# Minibinder design against a Bacillota MORN repeat variant

Target, a MORN repeat variant from Bacillota, possibly a single domain of it: MEIKVLTKEYVLNNGVDFEELWNEYCSDRILDKPENEGGKPFTGLVYELYNNNELNYYCFYKDGFEHGDYVEFYENGNIQSAQYMKYGSIVGKEETWFKSGMLKSVAEYEYGVCLNLKEWNEKGVLIKEKLEPTEDDLKIINSQKDWYKSIGME

Starting minibinder, 88 residues: KTFLDQLVENGYLTEEEAEQAKEVFEKHPEDPKGYANARRMALKEGFQEGLNVLEIKKQRALTIIDFGKKSAEEREEAKKEINRKRKQ

Structure prediction before any mutation:
Amino acid sequence: MEIKVLTKEYVLNNGVDFEELWNEYCSDRILDKPENEGGKPFTGLVYELYNNNELNYYCFYKDGFEHGDYVEFYENGNIQSAQYMKYGSIVGKEETWFKSGMLKSVAEYEYGVCLNLKEWNEKGVLIKEKLEPTEDDLKIINSQKDWYKSIGME
Amino acid sequence: KTFLDQLVENGYLTEEEAEQAKEVFEKHPEDPKGYANARRMALKEGFQEGLNVLEIKKQRALTIIDFGKKSAEEREEAKKEINRKRKQ
């Protein structure tokens, strides 16, 4: 995955703060205003700020679910993680970094389940590795597929 | 099928726990901001801990159940704490 990281300025000018959004009744779906006030599933760019007003993360939403680039930052502005989501679940490649900027991990996901992972310490030494999904991982993936089908999001 | 039903089917919640969470949604429909914040917190903590997607959904469900055990004042304090943690 090669990802373009949006600037803080772009995100603040084009997104909405998560504080402005609302939960749909008994659901994972996020609305643009309270459901009893005619709220509709939100589509667009969402962000949150740290208490020091630095960008915490941004994520794209589609029809009330995380869908698109999801990028997290450290409070000093350095990138912490980059991933892609579909309907609220991580898919594809994820990369994470230490606060120093050194690569910390790479992983691949399907339906929000990690298929493989490599993690290094700050000296670049491999300290953790997952080569393939387990049987339990595959069962969870199937459960996710069934769940998405049941809510109309094949 | 709700995410609660999915959790029961996979052994992450009991049927009793799922019913408790559904009852909280039904009894406190006025707390949609708190539910949204709980979801965001579960995602944040789950990514930090390396949890799979069902473990993350379970954490959200348990937070919802815990809301149902609190008084109105305690729920407001819990929502403020979740909001504070999200911004750290």

The site on the target combines acidic residues (Glu19, Asp28, Glu48, Glu66) with aromatic ones (Phe18, Trp22, Tyr57, Tyr70) and a helix bearing Ser143, Gln144 and Trp147. The starting binder touches it with residues from five helices. All structures and binding effects described here are computed predictions, not experimental findings. Each mutant is built on the best design so far and compared with it.

## Binder helices 3 and 4 at the acidic and aromatic surfaces

The first mutant has lysine in place of Arg39, a helix 3 residue that forms salt bridges with the target's Asp28 and Glu66. Predicted binding is about the same, and arginine stays. Lysine still lies against Asp28 but bridges only to Glu66, which suggests that the bridge to Asp28 is dispensable.

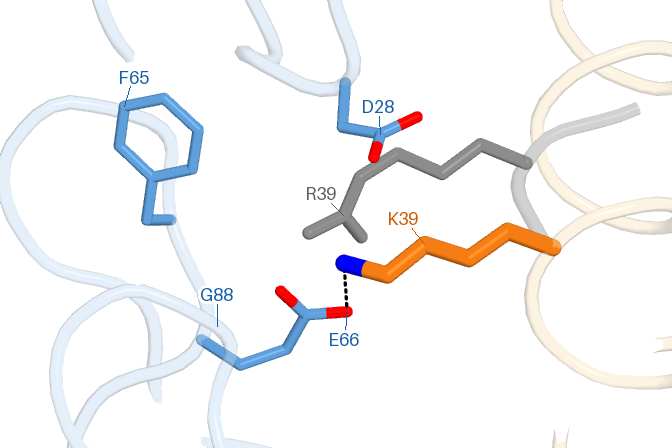
Lysine in place of Arg39 near target Asp28, Phe65 and Glu66, with the old side chain gray, the new one orange and target residues blue. Here and below, any dashes link polar atoms that lie close in one sampled model; the text goes by what most predictions agree on, which may be fewer bonds.

On helix 4, tyrosine goes in place of Lys57, which hydrogen-bonds to the target's Gln144. The modelled interaction gets weaker, so the mutation is dropped. The ring only grazes target Gly88, the bond to Gln144 disappears, and binder Arg60 loses its bond to target Asn23. A rigid, neutral ring seems a poor substitute for a flexible cation here.

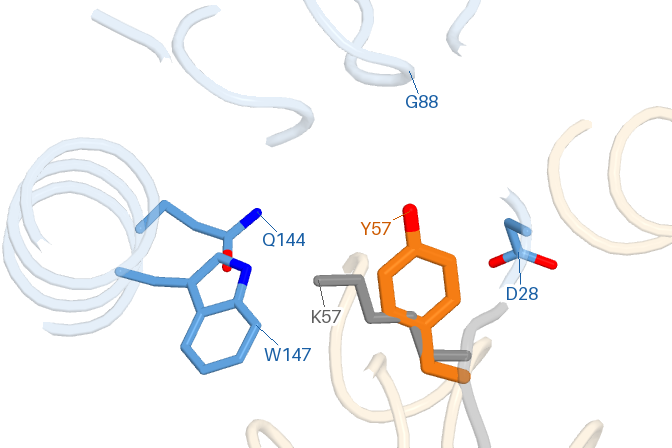
Tyrosine in place of Lys57, with target Asp28, Gly88, Gln144 and Trp147.

Lys33 on helix 3 rests on the target's Trp22 and hydrogen-bonds to the backbone of Glu19 and Leu21. Valine in place of Lys33 is predicted to impair binding severely and is discarded. The mutant cannot be placed on the target with confidence, so its contacts are unknown. Probably the lysine's amine anchors the binder to backbone carbonyls, something a short, nonpolar side chain cannot do.

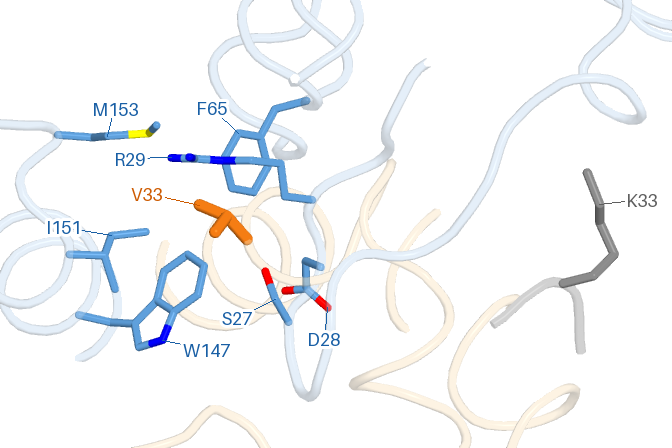
Valine in place of Lys33, laid onto the earlier design's pose, with target residues including Asp28, Phe65 and Trp147.

The next mutant puts arginine in place of Lys57, the helix 4 partner of the target's Gln144. It comes out ahead in the prediction and becomes the best design so far. Arginine keeps that hydrogen bond, adds a salt bridge to target Asp28 and leans on target Trp147. Its longer reach and flat guanidinium group probably let it serve these partners at once.

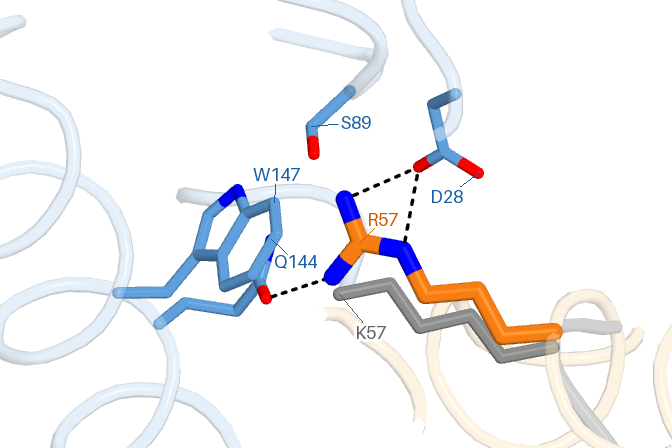
Arginine in place of Lys57, with target Asp28, Gln144 and Trp147.

Two helix 3 mutations come together: methionine in place of Pro32 and tryptophan in place of Arg40. The proline sits against the target's Trp22 and Asn23, while the arginine contacts target Phe18, bridges to Glu48 and hydrogen-bonds to Tyr57 and Tyr70. The pair is inferior by the score, and neither is kept. Methionine merely brushes Asn23, and tryptophan retains only a contact with Tyr70. Losing the arginine's polar network is a likely cause, though the two effects cannot be separated.

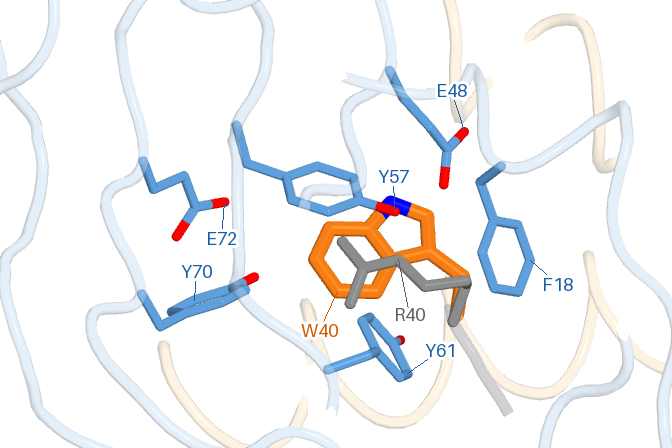
Tryptophan in place of Arg40, with target Phe18, Glu48, Tyr57 and Tyr70.

Further along helix 3, Phe47 nestles among the target's Tyr70, Gln83, Met85 and Ile90. With arginine in place of Phe47, the design is predicted to bind worse, so phenylalanine remains. Arginine gives up that packing for a salt bridge with target Glu94. An ion pair apparently does not repay the loss of a ring on this largely hydrophobic patch.

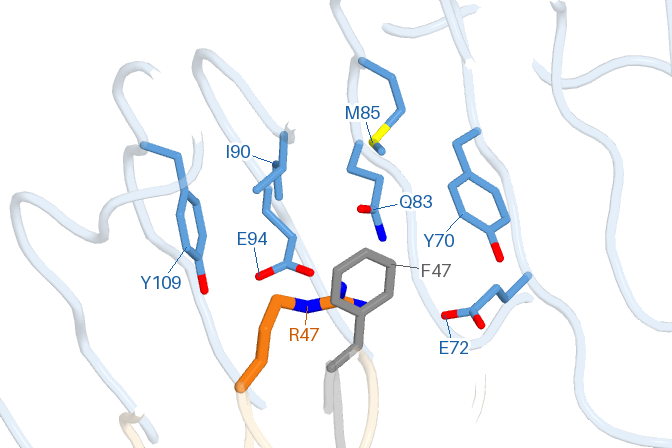
Arginine in place of Phe47, with target Tyr70, Met85, Ile90 and Glu94.

Alanine in place of Pro32 is combined with tyrosine in place of Arg60. The proline contacts the target's Trp22 and Asn23; the arginine, on helix 4, bridges to target Asp28 and hydrogen-bonds to Asn23 and the Ser27 backbone. Together the mutations are predicted to improve binding, and both are carried forward. Alanine touches the proline's partners only lightly, and tyrosine keeps the bond to Asn23. Elsewhere, binder Arg39 gains a bond to the target's Asp28 backbone, and binder Asn52 meets target Val113. The binder may settle better as a whole, but neither mutation can be credited alone.

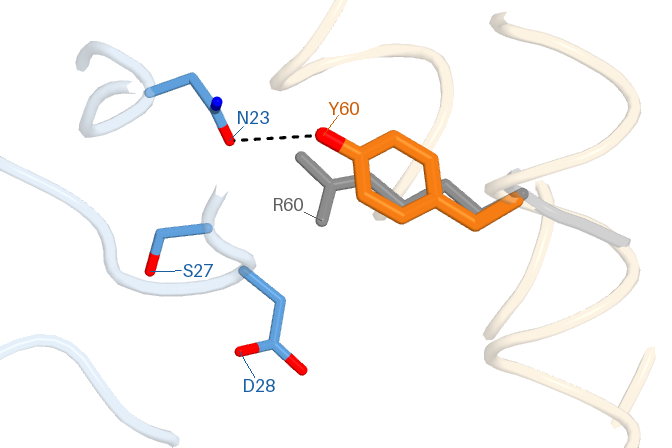
Tyrosine in place of Arg60, with target Asn23, Ser27 and Asp28.

## The target's strands, Asn23 loop and Trp147 helix

Threonine goes in place of Lys44, a helix 3 residue that hardly reaches the target's Asn56. The prediction is essentially unchanged, and lysine stays. Threonine makes only glancing contact with target Tyr70 and Glu72, so neither side chain appears to contribute much.

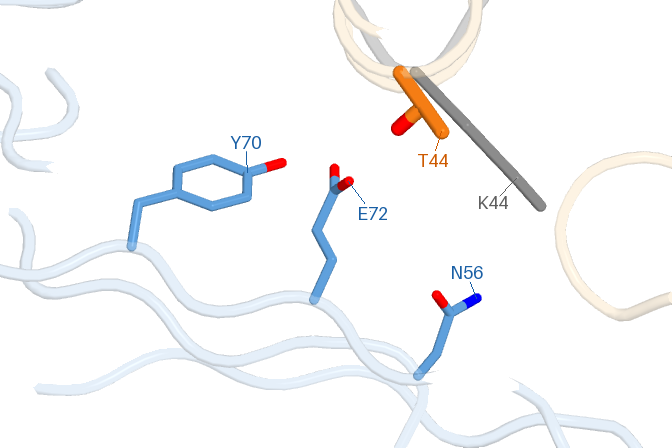
Threonine in place of Lys44, with target Asn56, Tyr70 and Glu72.

On helix 1, Gln6 hydrogen-bonds to the target's Ser143 and Gln144 and lies against Trp147. Threonine in place of Gln6 comes out about level and is not adopted. The shorter side chain keeps only the Trp147 contact, while binder Arg57 switches its hydrogen bond from target Gln144 to Tyr148. The glutamine's bonds may be worth little more than the bonds to water that they replace.

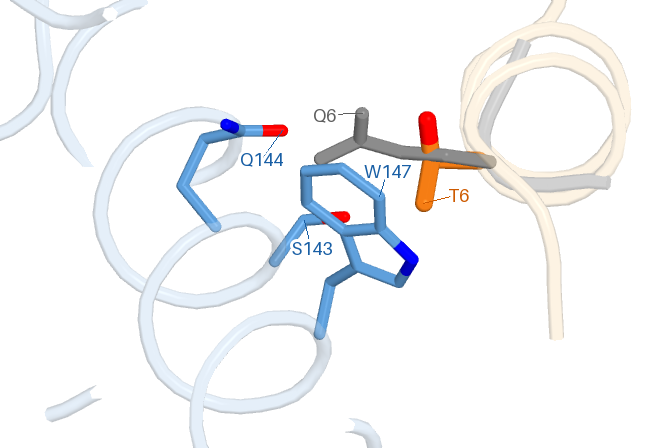
Threonine in place of Gln6, with target Ser143, Gln144 and Trp147.

Another mutant carries threonine in place of both Tyr35 and Lys87. Tyr35, on helix 3, rests against the target's Asn23; Lys87, on helix 5, bridges to target Glu19 and shares a backbone hydrogen bond with Asn51. This mutant comes out behind in the prediction and is set aside. Each threonine adds a hydrogen bond, to Asn23 and Asn51 respectively, but the Glu19 bridge is gone. The lost charge or the lost aromatic surface may outweigh the new bonds.

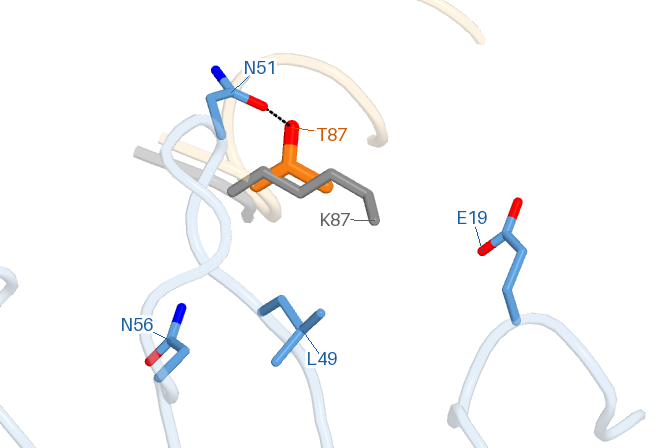
Threonine in place of Lys87, with target Glu19, Asn51 and Asn56.

Helix 3 next receives valine in place of Asn37 and phenylalanine in place of Arg40. Asn37 only skims the target's Phe18, whereas Arg40 lies on it, bridges to target Glu48 and Glu66, and hydrogen-bonds to Tyr57 and Tyr70. The modelled interaction gets weaker, and both mutations are dropped. Valine is as loosely engaged as asparagine was. Phenylalanine fits against the same target aromatics but makes no polar bonds, which suggests that packing alone is insufficient, although valine may share the blame.

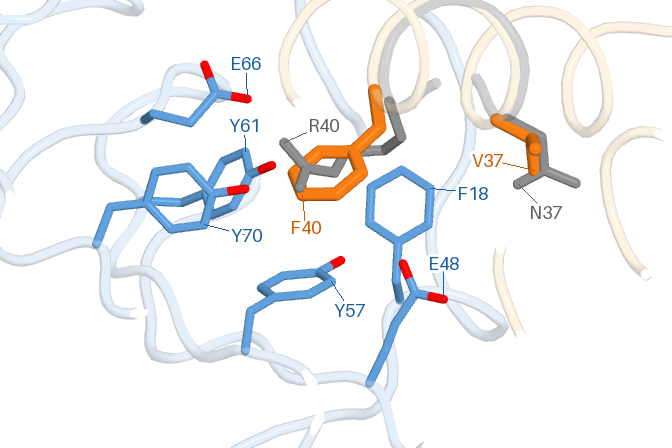
Phenylalanine in place of Arg40 and valine in place of Asn37, with target Phe18, Glu48, Tyr57, Glu66 and Tyr70.

At the binder's C terminus, arginine goes in place of Gln88, which has only a faint contact with the target's Tyr50. The score hardly moves, so glutamine remains. Arginine engages Tyr50 just as little, and its charge finds no steady partner.

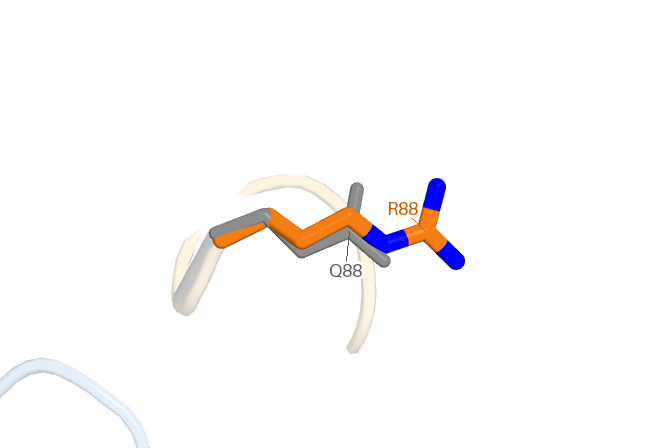
Arginine in place of Gln88, with no target residue near enough to draw.

## Around the target's Asp28 and Phe18

Lysine in place of Arg57 restores the original helix 4 residue, now in a binder carrying Ala32 and Tyr60. The arginine bridges to the target's Asp28, hydrogen-bonds to Gln144 and leans on Trp147. The lysine mutant is superior by the score and becomes the best design so far. Lysine only grazes Asp28 and Trp147, so the contacts do not explain the gain. The reversed preference suggests that position 57 depends on the changes at positions 32 and 60.

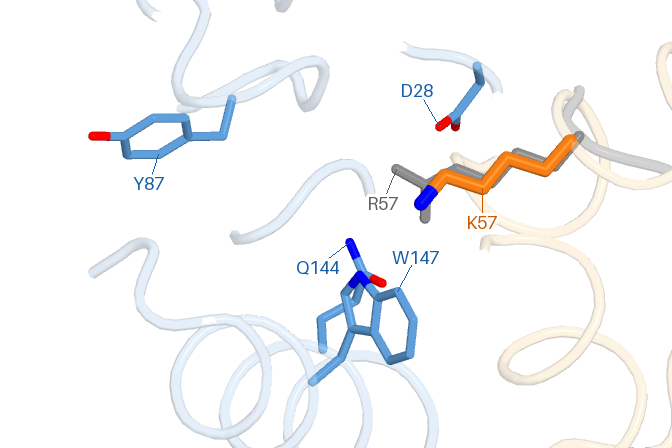
Lysine in place of Arg57, with target Asp28, Gln144 and Trp147.

Phe3 on helix 1 lies against the target's Ser27 and Asp28. Tryptophan in place of Phe3 is predicted to impair binding and is not kept. The indole hydrogen-bonds to the target's Cys26 backbone and contacts Ser27 and Trp147, but binder Tyr60 loses its bonds to target Asn23 and the Ser27 backbone. The larger ring may win its contacts at that tyrosine's expense.

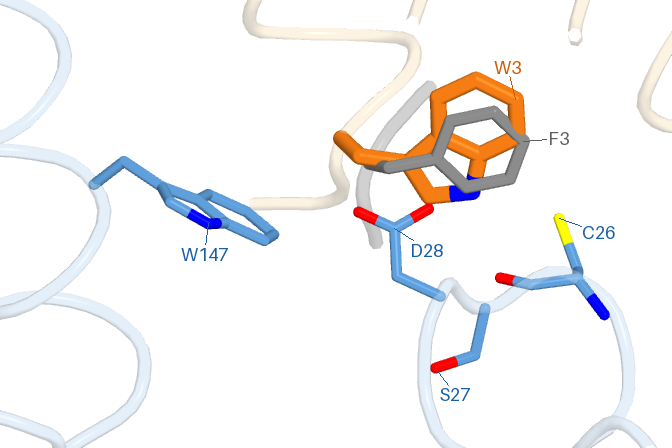
Tryptophan in place of Phe3, with target Cys26, Ser27, Asp28 and Trp147.

Leucine in place of Arg40 is paired with glutamine in place of Val53. Arg40 engages the target's Phe18, Glu48, Tyr57 and Tyr70, while Val53, on helix 4, fits against target Gly112 and Gln144 and shares a backbone hydrogen bond with Gly112. The mutant is predicted to bind far worse and is discarded. No reliable arrangement of the complex emerges. Leucine cannot supply the arginine's polar bonds, and glutamine may fit poorly where the compact valine sits; either or both could be responsible.

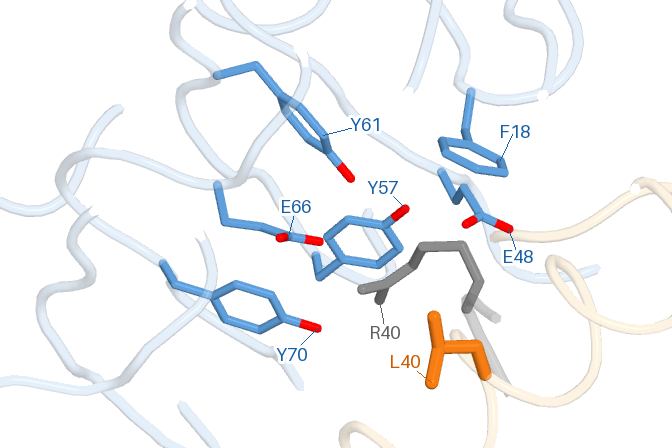
Leucine in place of Arg40, laid onto the earlier design's pose, with target Phe18, Glu48, Tyr57 and Tyr70.

Glutamine goes in place of Lys57, which at this stage lightly touches the target's Asp28 and Trp147. The mutant falls behind in the prediction, and lysine stays. Glutamine hydrogen-bonds to Asp28, while binder Tyr60 loses its bond to the target's Ser27 backbone. Since glutamine and tyrosine both trail lysine at position 57, a positive charge near Asp28 probably matters.

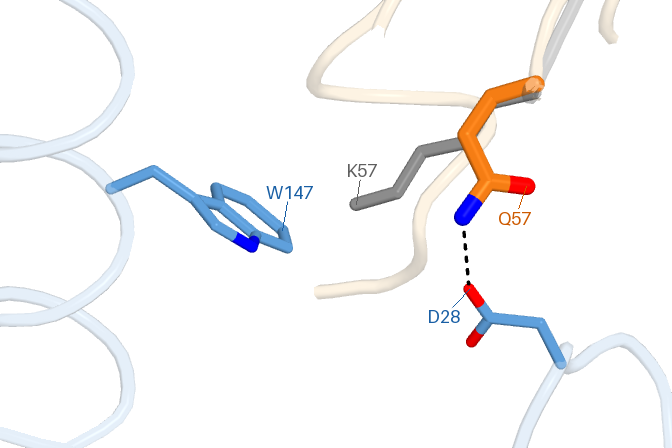
Glutamine in place of Lys57, with target Asp28 and Trp147.

Ala36 on helix 3 sits against the target's Phe18 and Asn23. Lysine in place of Ala36 leaves the modelled interaction about as strong and is not carried forward. It hydrogen-bonds to the target backbone at Phe18, Glu19 and Leu21, but binder Tyr60 loses its bond to Asn23. That loss, plus the cost of ordering a long side chain, may cancel the gains.

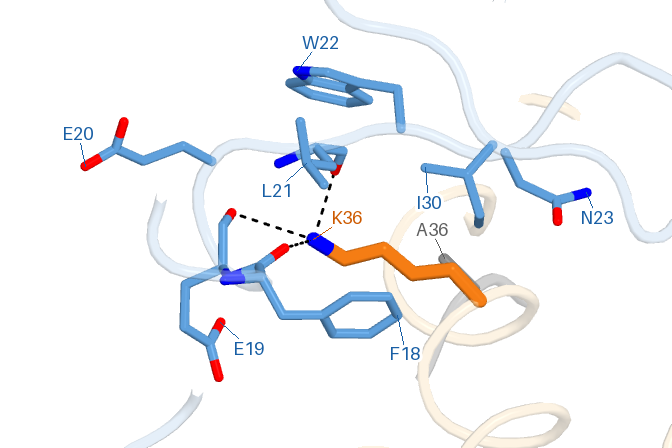
Lysine in place of Ala36, with target Phe18, Glu19, Leu21 and Asn23.

Also on helix 3, tyrosine goes in place of Gly34, which has no consistent contact with the target. The mutation is predicted to improve binding and is kept. Tyrosine has no consistent contact either, although binder Lys57 gains a salt bridge to target Asp28 and binder Lys87 loses one to target Glu19. Contacts at position 34 cannot explain the result; replacing a flexible glycine may steady the helix.

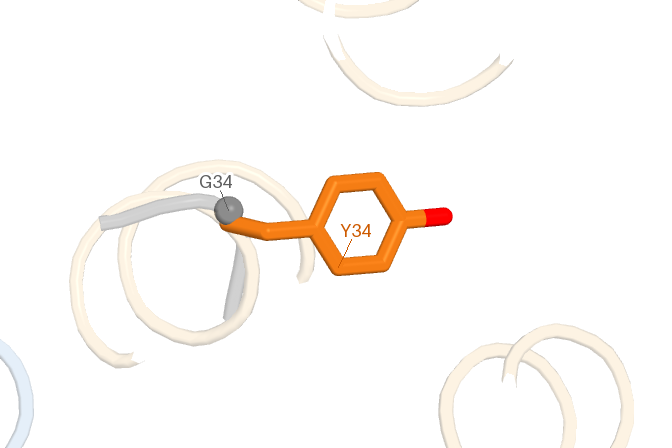
Tyrosine in place of Gly34, with no target residue near enough to draw.

## The whole interface

The best design overall has alanine in place of Pro32, tyrosine in place of Gly34 and tyrosine in place of Arg60, with position 57 back at lysine. It is predicted to bind far better than the starting design, and its interface is modelled with confidence.

Final sequence: KTFLDQLVENGYLTEEEAEQAKEVFEKHPEDAKYYANARRMALKEGFQEGLNVLEIKKQYALTIIDFGKKSAEEREEAKKEINRKRKQ

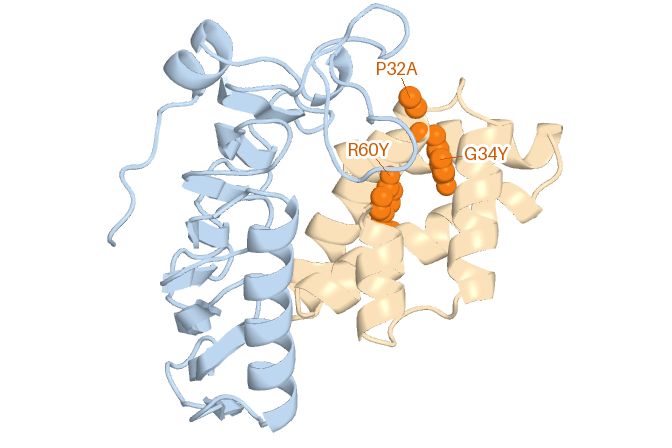
The final complex, with the target pale blue, the binder pale orange and the side chains that differ from the start as orange spheres.

The predictions favor a binder anchored by helix 3: lysine at 33 to reach the target's Glu19 and Leu21 backbone, arginine at 40 to join target Glu48, Tyr57 and Tyr70, and phenylalanine at 47 to cover the patch around target Met85 and Ile90. The case for Arg40 rests on double mutants only. On helix 4, they favor a positive side chain at 57 near target Asp28, with lysine preferred once the Ala32 and Tyr60 pair is present. They also prefer tyrosine to glycine at 34, despite its lack of direct contact.

Binder positions 6, 36, 39, 44 and 88 tolerate the substitutions tried, without predicted benefit. The predictions argue against valine at 33, hydrophobic replacements at 40, arginine at 47, neutral residues at 57 and tryptophan at 3. They also give no assured reward for extra hydrogen bonds, especially when those come at the cost of Tyr60's hold on the target's Asn23 and Ser27.